# A minibinder for a putative bacterial zinc-binding protein

The target is a putative zinc-binding protein from bacteria, possibly one domain of it.

Target sequence: MNVHSKSLPLIYSCSGCSSAAQMANYIAIQLDRRGDAEMSCIAGVGGNVKSLVRIAISGRPIIAIDGCSLQCVRSCLAKHYVTPTKHILGFVE

Starting binder: GSTRTLTKIVEAGGRRETYTFVFDENNRILRVRREDGSPVELSPSERRILNGEASEEDIRALIYLAVNRDDPLAISILFASGFRLFN

Predicted complex (target, then binder):
């Protein structure tokens, strides 16, 4: 399919109040605002919201950003057998 | 005042790296070290980011390195700087 902007990678960030989680969210928002990725809702994927799961399983490239060793974004996607194309993880030891 | 140490573990592009950030009592960056103890040479832009003095261009360039180039140092600096960007 010759679709240009519609094939942007999806981006998901973890949520939470830690500075690392806030940084993960900030990166995702910045990429979405610049047109480099399309941010989607990880809470919807984790909560099995049909339309958001359908987007997550669409086969589009996925950038997943986790700010905690629990890797909640990766875990939500894995629940639906989705492996992110790129996984960025940063946390305090 | 004494120094404060922050150790960040980052992973991207199949690479896992550990960086130790040492800040003074005023939360200004003193040095960054790799896991083997070797020093990281920080650019002026990277120092500004760690010190809360970053421009939008500084942040944009670092995000590019972190996301587009899988640069583990860039990732670690971004995550180490979160407390300054969101307070």
């Amino acid at each position: 399919m010759n679709v240009h902007s519609k094939s942007l990678p999806l981006i998901y960030s973890c949520s939470g109040c830690s500075s690392a989680a806030q940084m993960a969210n900030y990166i995702a928002i910045q990429l979405d605002r610049r047109g480099d990725a399309e941010m989607s809702c990880i809470a919807g994927v984790g909560g099995n919201v049909k339309s958001l799961v359908r987007i997550a399983i669409s086969g589009r490239p996925i950038i997943a950003i986790d700010g905690c060793s629990l890797q909640c974004v990766r875990s939500c996607l894995a629940k639906h057998y989705v492996t992110p194309t790129k996984h960025i993880l940063g946390f305090v030891e | 005042g004494s120094t404060r140490t922050l150790t960040k573990i980052v992973e991207a592009g199949g690479r896992r790296e550990t960086y130790t950030f040492v800040f003074d009592e005023n939360n200004r960056i003193l040095r960054v070290r790799r896991e083997d103890g070797s020093p990281v040479e920080l650019s002026p832009s990277e120092r500004r980011i760690l010190n809360g003095e970053a421009s939008e261009e500084d942040i944009r360039a670092l995000i590019y390195l972190a996301v587009n180039r899988d640069d583990p140092l860039a990732i670690s600096i971004l995550f180490a700087s979160g407390f300054r960007l969101f307070n």

Every structure and binding outcome here comes from computation, not experiment.

## The binder's first strand and third helix

Binder Val10 grazes target Leu89 and Gly90. If we swap in Val10→Phe, does the binder hold on any differently? Not really; predicted binding matches the starting design, which remains the reference until a mutant improves on it. The ring also just grazes them, so it probably finds no pocket.

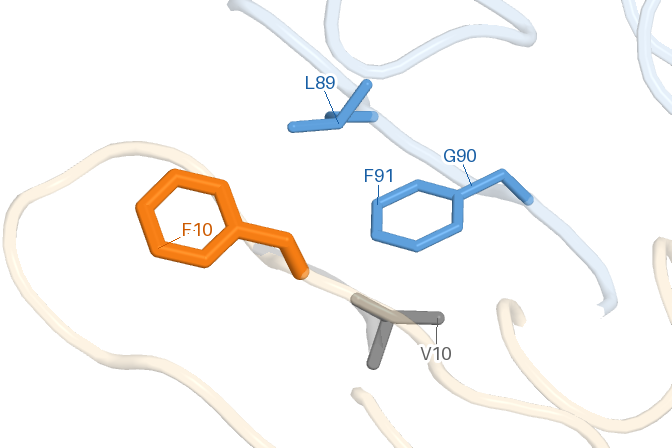
Val10→Phe beside target Leu89, Gly90 and Phe91, with the old side chain gray, the new one orange and target residues blue. Throughout, dashed lines are the polar contacts of just the one model drawn; the text follows the consensus of the predictions, so the two can differ.

Binder Leu6 touches target Val92, and Phe79 nestles against target Ala20, Met23, Ala24 and Gly90. Judge Leu6→Arg/Phe79→Asp: does binding drop? Yes, predicted binding falls sharply, and the mutant cannot be placed reliably. Burying aspartate's charge in a nonpolar patch is a likely cause, though arginine may contribute.

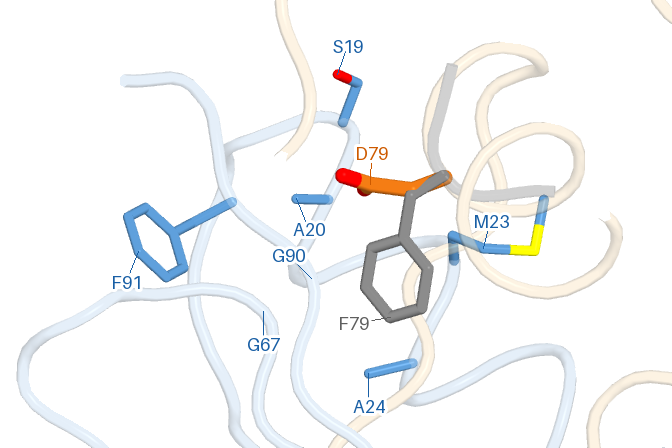
Phe79→Asp, overlaid on the earlier pose, near target Ala20, Met23, Ala24 and Gly90.

Binder Leu85 brushes target Met23. Would Leu85→Gln lose grip? No, its predicted grip stays the same. Glutamine settles against Met23, suggesting that this spot accepts a polar group.

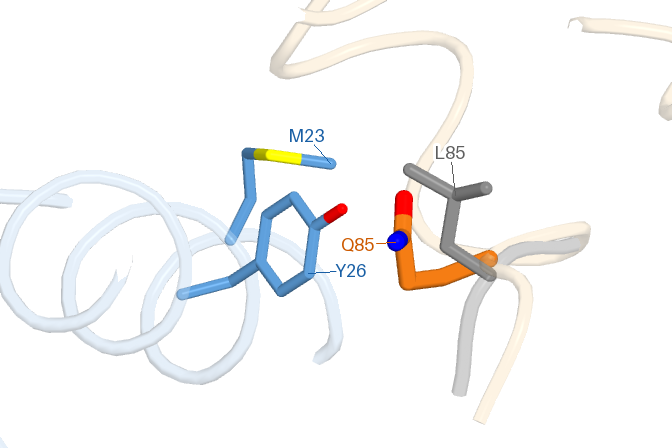
Leu85→Gln beside target Met23 and Tyr26.

## Contacts from the second and third helices

Binder Ala12 skims target His87, Arg60 meets the like charge of target Arg34, and Phe79 occupies the nonpolar patch. Does Ala12→Val/Arg60→His/Phe79→Trp hold on differently? Not in the prediction. Val12 stays peripheral, His60 hydrogen-bonds to target Gln30 and Arg34, and Trp79 adds target Ile27, Ile65 and a hydrogen bond to Gly90's backbone. Binder Leu6 loses target Val92. The patch apparently accommodates a larger aromatic ring.

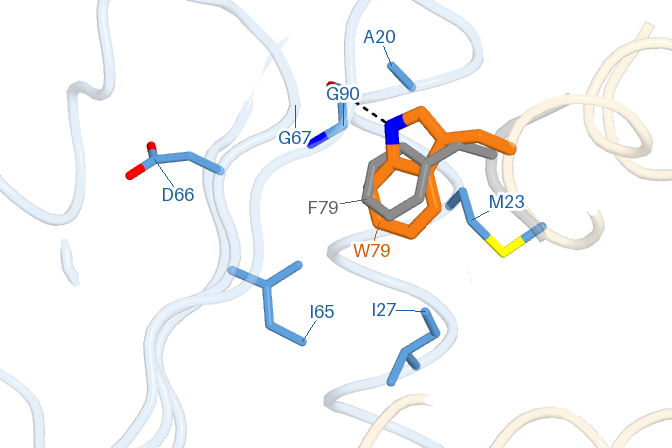
Phe79→Trp among target Ala20, Met23, Ile27, Ile65 and Gly90.

Binder Ile9 pairs its backbone with target Phe91, while Phe86 lies against target Gln22, Met23 and Tyr26. Does binding drop with Ile9→Val/Phe86→Ile? No, it is predicted to hold steady. Ile86 gives up Met23, and binder Ile63 leaves target Ile27. Valine keeps the pairing, which presumably depends little on side-chain size.

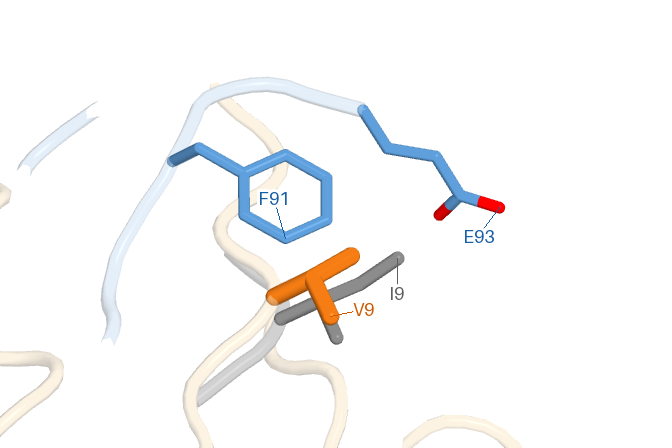
Ile9→Val beside target Phe91 and Glu93.

Binder Val67 touches target Leu31 and Ile88, and Leu85 brushes target Met23. Would Val67→Trp/Leu85→Met lose grip? Yes, its predicted grip loosens. Trp67 trades Ile88 for packing against target Ile63 and Lys86, while Met85 rests on target Met23 and Tyr26. Since position 85 tolerated glutamine, tryptophan's bulk is the likelier cause, though neither mutation is tested alone.

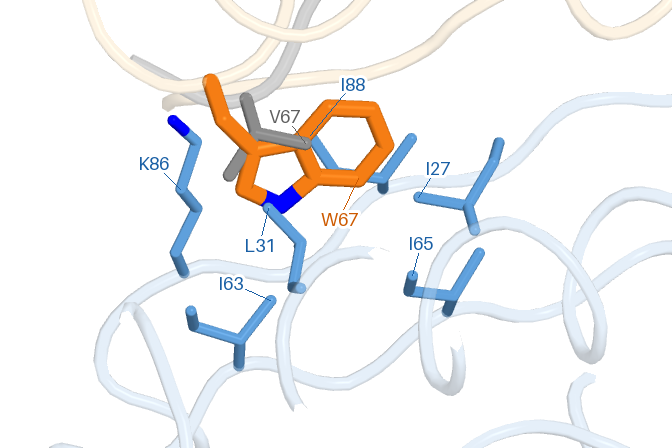
Val67→Trp among target Leu31, Ile63, Lys86 and Ile88.

Binder Gly82 and Leu85 lightly touch target Met23, and Asn87 has no steady partner. With Gly82→Ala/Leu85→Tyr/Asn87→Gln, does the binder hold on differently? Yes, it is predicted to hold better, and this becomes the reference. Ala82 fits against target Met23, Tyr26 and Ile27, Tyr85 meets Tyr26, and Gln87 skims target Ser19 and Val92. The pose shifts, and the first strand slides so that binder Thr5 and Thr7 pair with target Glu93 and Phe91. Alanine may fill a gap and steady the helix, but the credit belongs to the mutations together.

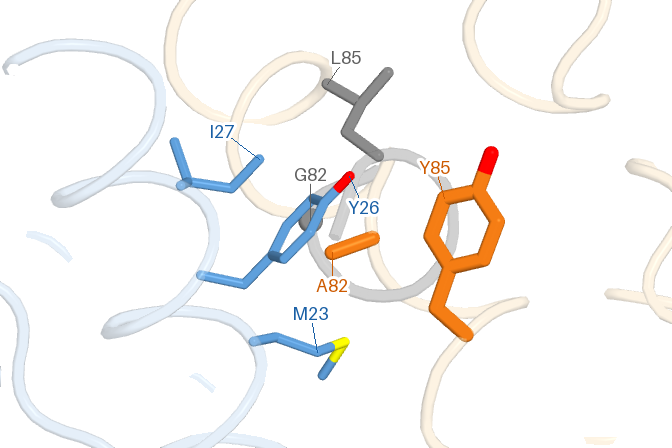
Gly82→Ala/Leu85→Tyr near target Met23, Tyr26 and Ile27, with the old binder overlaid on the new pose.

## The first strand and the loops

Binder Leu6 now rests on target Met23. Does binding drop with Leu6→Tyr? No, the prediction holds steady. Tyrosine finds no lasting partner, and the pose shifts, breaking strand pairings. New contacts from the binder's second helix to target Tyr26, Ile27 and Gln30 may compensate.

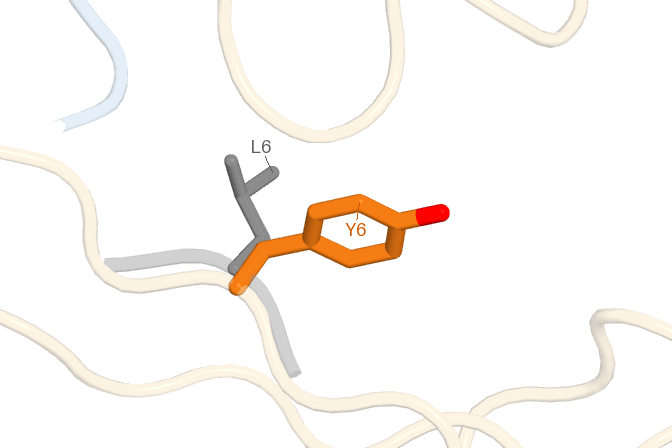
Leu6→Tyr, with the old binder overlaid on the new pose and no target residue close enough to show.

Binder Asn27 sits in a loop without steady target contact. Would Asn27→Asp lose grip? No, its expected grip is unchanged. Aspartate is equally unengaged, yet the first strand slides back toward its original pairing, a move that local contacts do not explain.

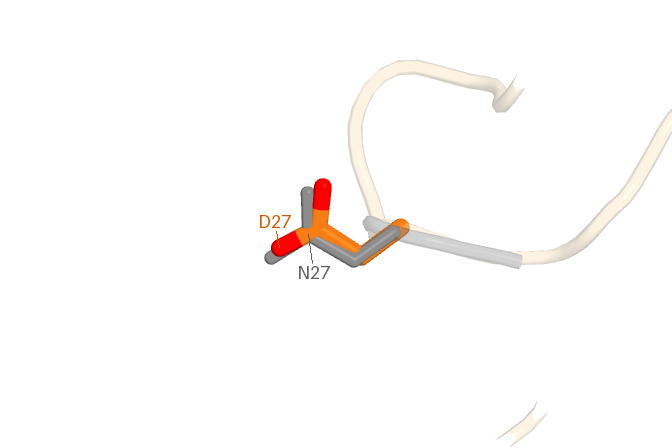
Asn27→Asp, with the old binder overlaid on the new pose and no target residue within range.

Binder Gly13 grazes target Thr85, and Asn68 has no regular partner. Does Gly13→Ala/Asn68→His hold on differently? Yes, modelled binding improves, making this the reference. Ala13 and His68 only skim target Thr85 and Asp36, respectively. Elsewhere, binder Val67 gains target Leu31, Gln87 hydrogen-bonds to target Ser19, and Arg69's backbone bonds to target Lys86, which loses its salt bridge to binder Asp70. The benefit looks indirect and cannot be assigned to either mutation.

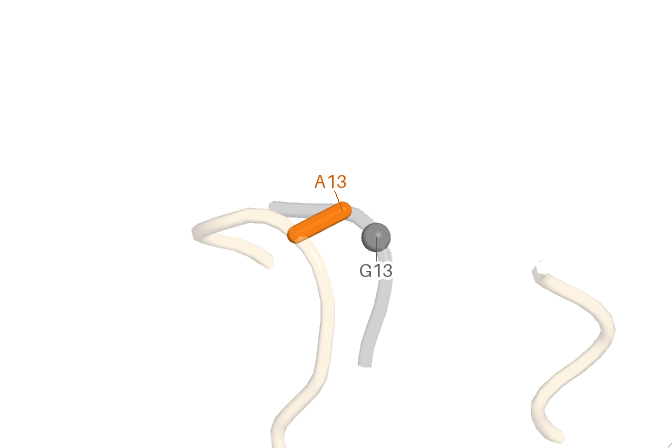
Gly13→Ala, with no target residue near enough to draw.

Binder Glu11 forms a salt bridge with target Arg74 and pairs its backbone with target His87. Judge Glu11→Phe: does binding drop? No, computed binding holds steady. The pairing survives, and the ring's packing against His87 may offset the lost bridge.

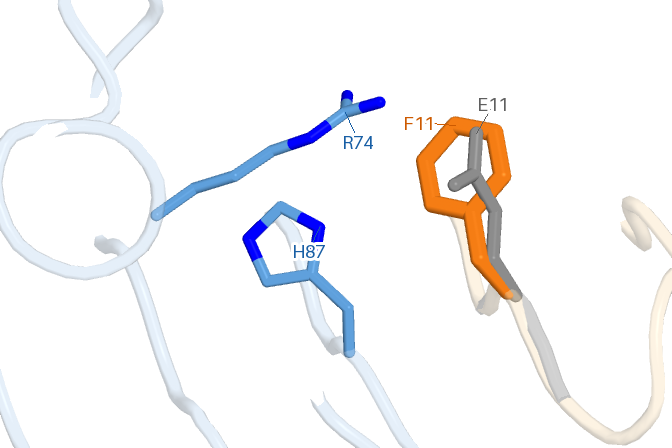
Glu11→Phe beside target Arg74 and His87.

## Along the target's helix and around its Lys86

Binder Ala82 sits against target Met23, Tyr26 and Ile27. Would Ala82→Tyr lose grip? Yes, its predicted grip loosens greatly. Tyrosine loses Met23, and despite some new contacts elsewhere, binder Phe79 leaves target Gly90 and Ile75 leaves target Lys86. A site that accepts glycine and alanine is probably too tight for a ring, which disturbs the helix's packing.

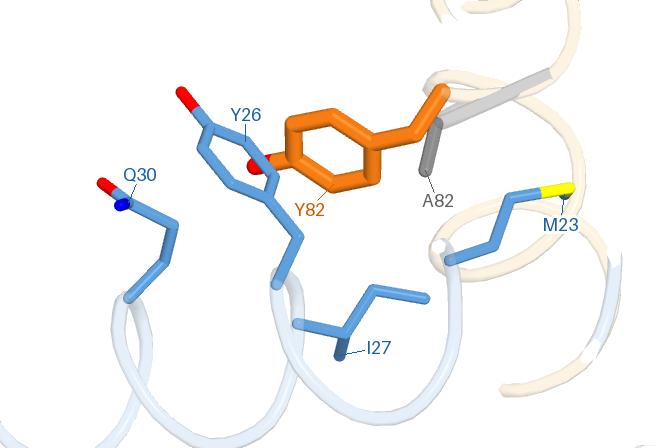
Ala82→Tyr against target Met23, Tyr26, Ile27 and Gln30.

Binder Ala12 touches target Lys86, and Glu56 forms a salt bridge with target Arg34. Does Ala12→Asp/Glu56→Trp hold on differently? Not really; the prediction is much as before. Asp12 only brushes target Thr85, and binder Val67 loses its backbone bond to Lys86. Trp56 leans on Arg34, perhaps replacing charge attraction with packing.

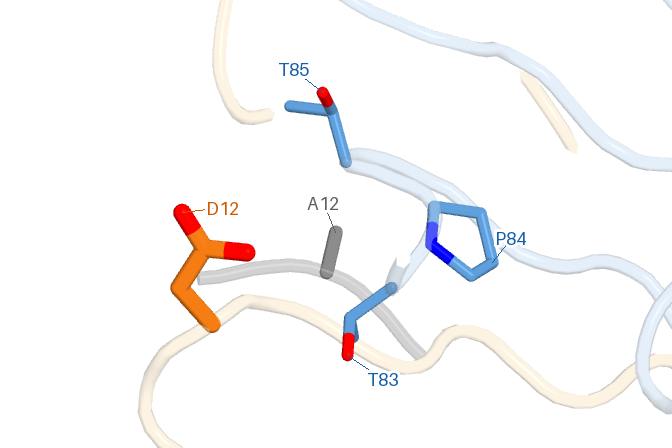
Ala12→Asp near target Thr83, Pro84 and Thr85, with the old binder overlaid on the new pose.

Binder Arg69 hydrogen-bonds through its backbone to target Lys86. Does binding drop with Arg69→Gln? No, it is expected to hold steady. Glutamine keeps only a glancing contact, so that bond seems dispensable.

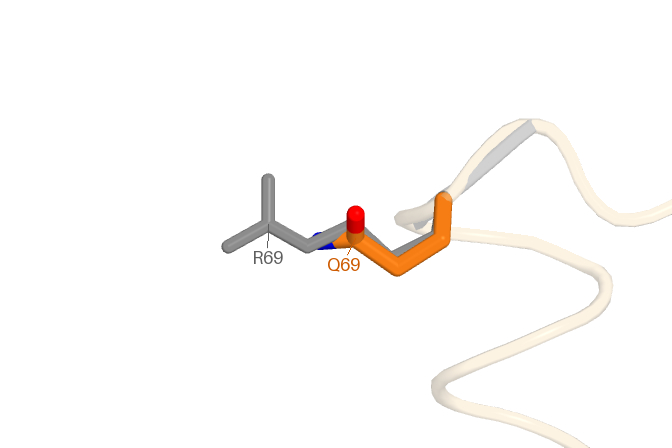
Arg69→Gln, with no target residue close enough to appear.

## The paired strands and the target's arginines

Binder Lys8 skims target Ile88, Leu89 and Gly90. Would Lys8→Thr lose grip? No, its predicted grip tightens, and it becomes the reference. Threonine itself touches little, but binder Thr7 now lies against target Phe91, and Val10 against target Ile88. Binder Asp70 regains its bridge to target Lys86, while Val67 loses target Leu31 and Arg69 its backbone bond. Threonine's β-branched side chain favors strands, so it may steady the pairing.

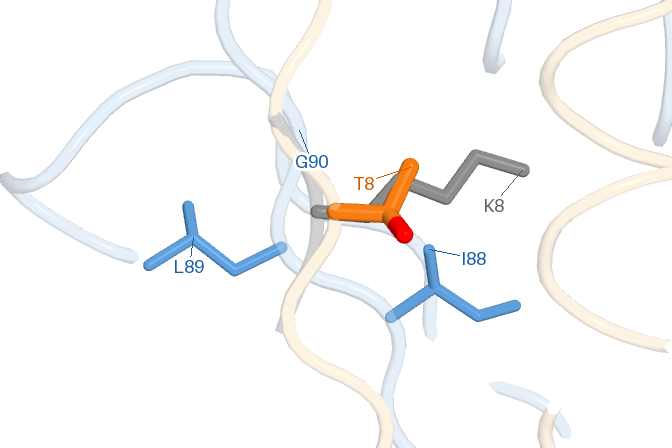
Lys8→Thr beside target Ile88, Leu89 and Gly90.

Binder Ile9 pairs with and rests on target Leu89, and Val10 touches target Ile88. Does Ile9→Met/Val10→Gln hold on differently? No, modelled binding is about the same. Methionine keeps isoleucine's contacts, while glutamine makes only light ones. Backbone bonds from binder Ala66 and Arg69 to target Lys86 replace Asp70's bridge, and may help balance the losses.

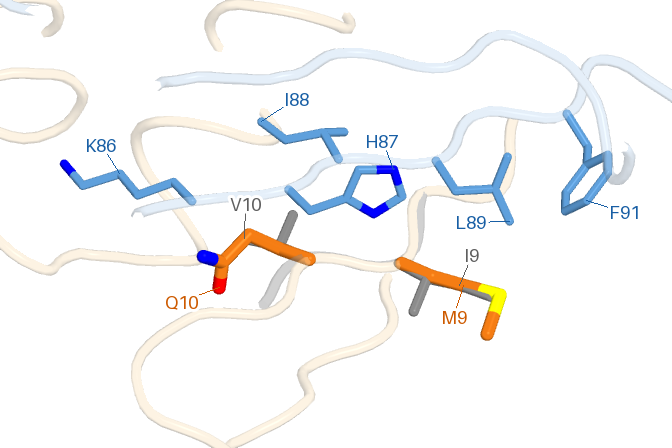
Ile9→Met/Val10→Gln along target Lys86, His87, Ile88, Leu89 and Phe91.

Binder Glu11 bridges to target Arg74, and Ile59 grazes target Arg34. Judge Glu11→Asp/Ile59→Phe: does binding drop? No, the prediction holds steady. The shorter acid still reaches Arg74 and Phe59 stays marginal, which probably explains why little changes.

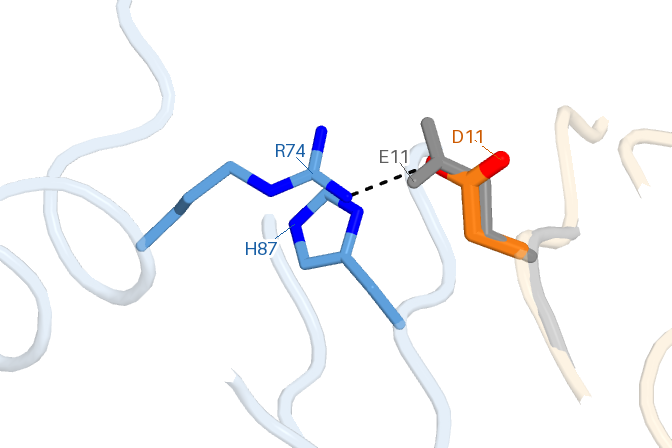
Glu11→Asp beside target Arg74 and His87.

Binder Arg4 brushes target Glu93, and Arg60 sits near the like charge of target Arg34. Would Arg4→Phe/Arg60→His lose grip? No, its computed grip stays the same. Phe4 has no steady partner, His60 just reaches Arg34, and binder Gln87 loses its bond to target Ser19. Removing the repulsion again brings no net gain, suggesting that it costs little.

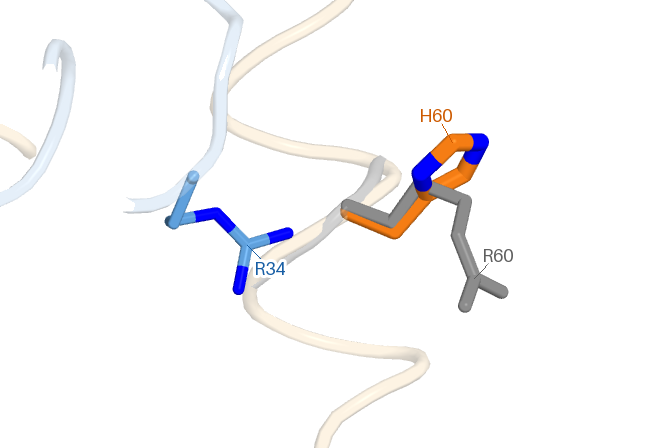
Arg60→His beside target Arg34.

## The resulting interface

The best design carries Lys8→Thr/Gly13→Ala/Asn68→His/Gly82→Ala/Leu85→Tyr/Asn87→Gln. It is predicted to bind far better than the starting design, with a confidently modelled interface.

Final binder: GSTRTLTTIVEAAGRRETYTFVFDENNRILRVRREDGSPVELSPSERRILNGEASEEDIRALIYLAVHRDDPLAISILFASAFRYFQ

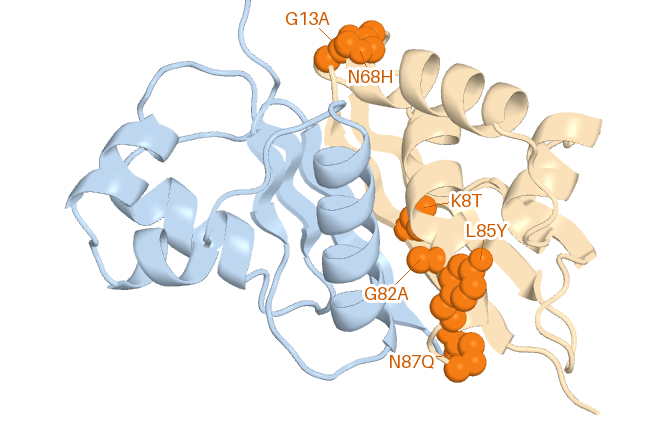
The final complex, with the target pale blue, the binder pale orange and side chains that differ from the start as orange spheres.

The predictions favor a binder strand paired with the target's edge, joining binder Thr5, Thr7, Ile9 and Glu11 to target Glu93, Phe91, Leu89 and His87. Most side chains tested along it can vary, but threonine is preferred over lysine at position 8.

They also favor a helix covering the target's nonpolar face. Binder position 79 suits an aromatic ring beside target Ala20, Met23, Ala24 and Gly90, and position 82 needs a small side chain such as alanine. Binder Ile75, Leu78, Phe83, Tyr85 and Phe86 extend the packing. Salt bridges to target Arg34, Arg74 and Lys86 appear individually replaceable. The predictions argue against a large ring at binder position 82 and, less certainly because other mutations came with them, against a charge at 79 or tryptophan at 67.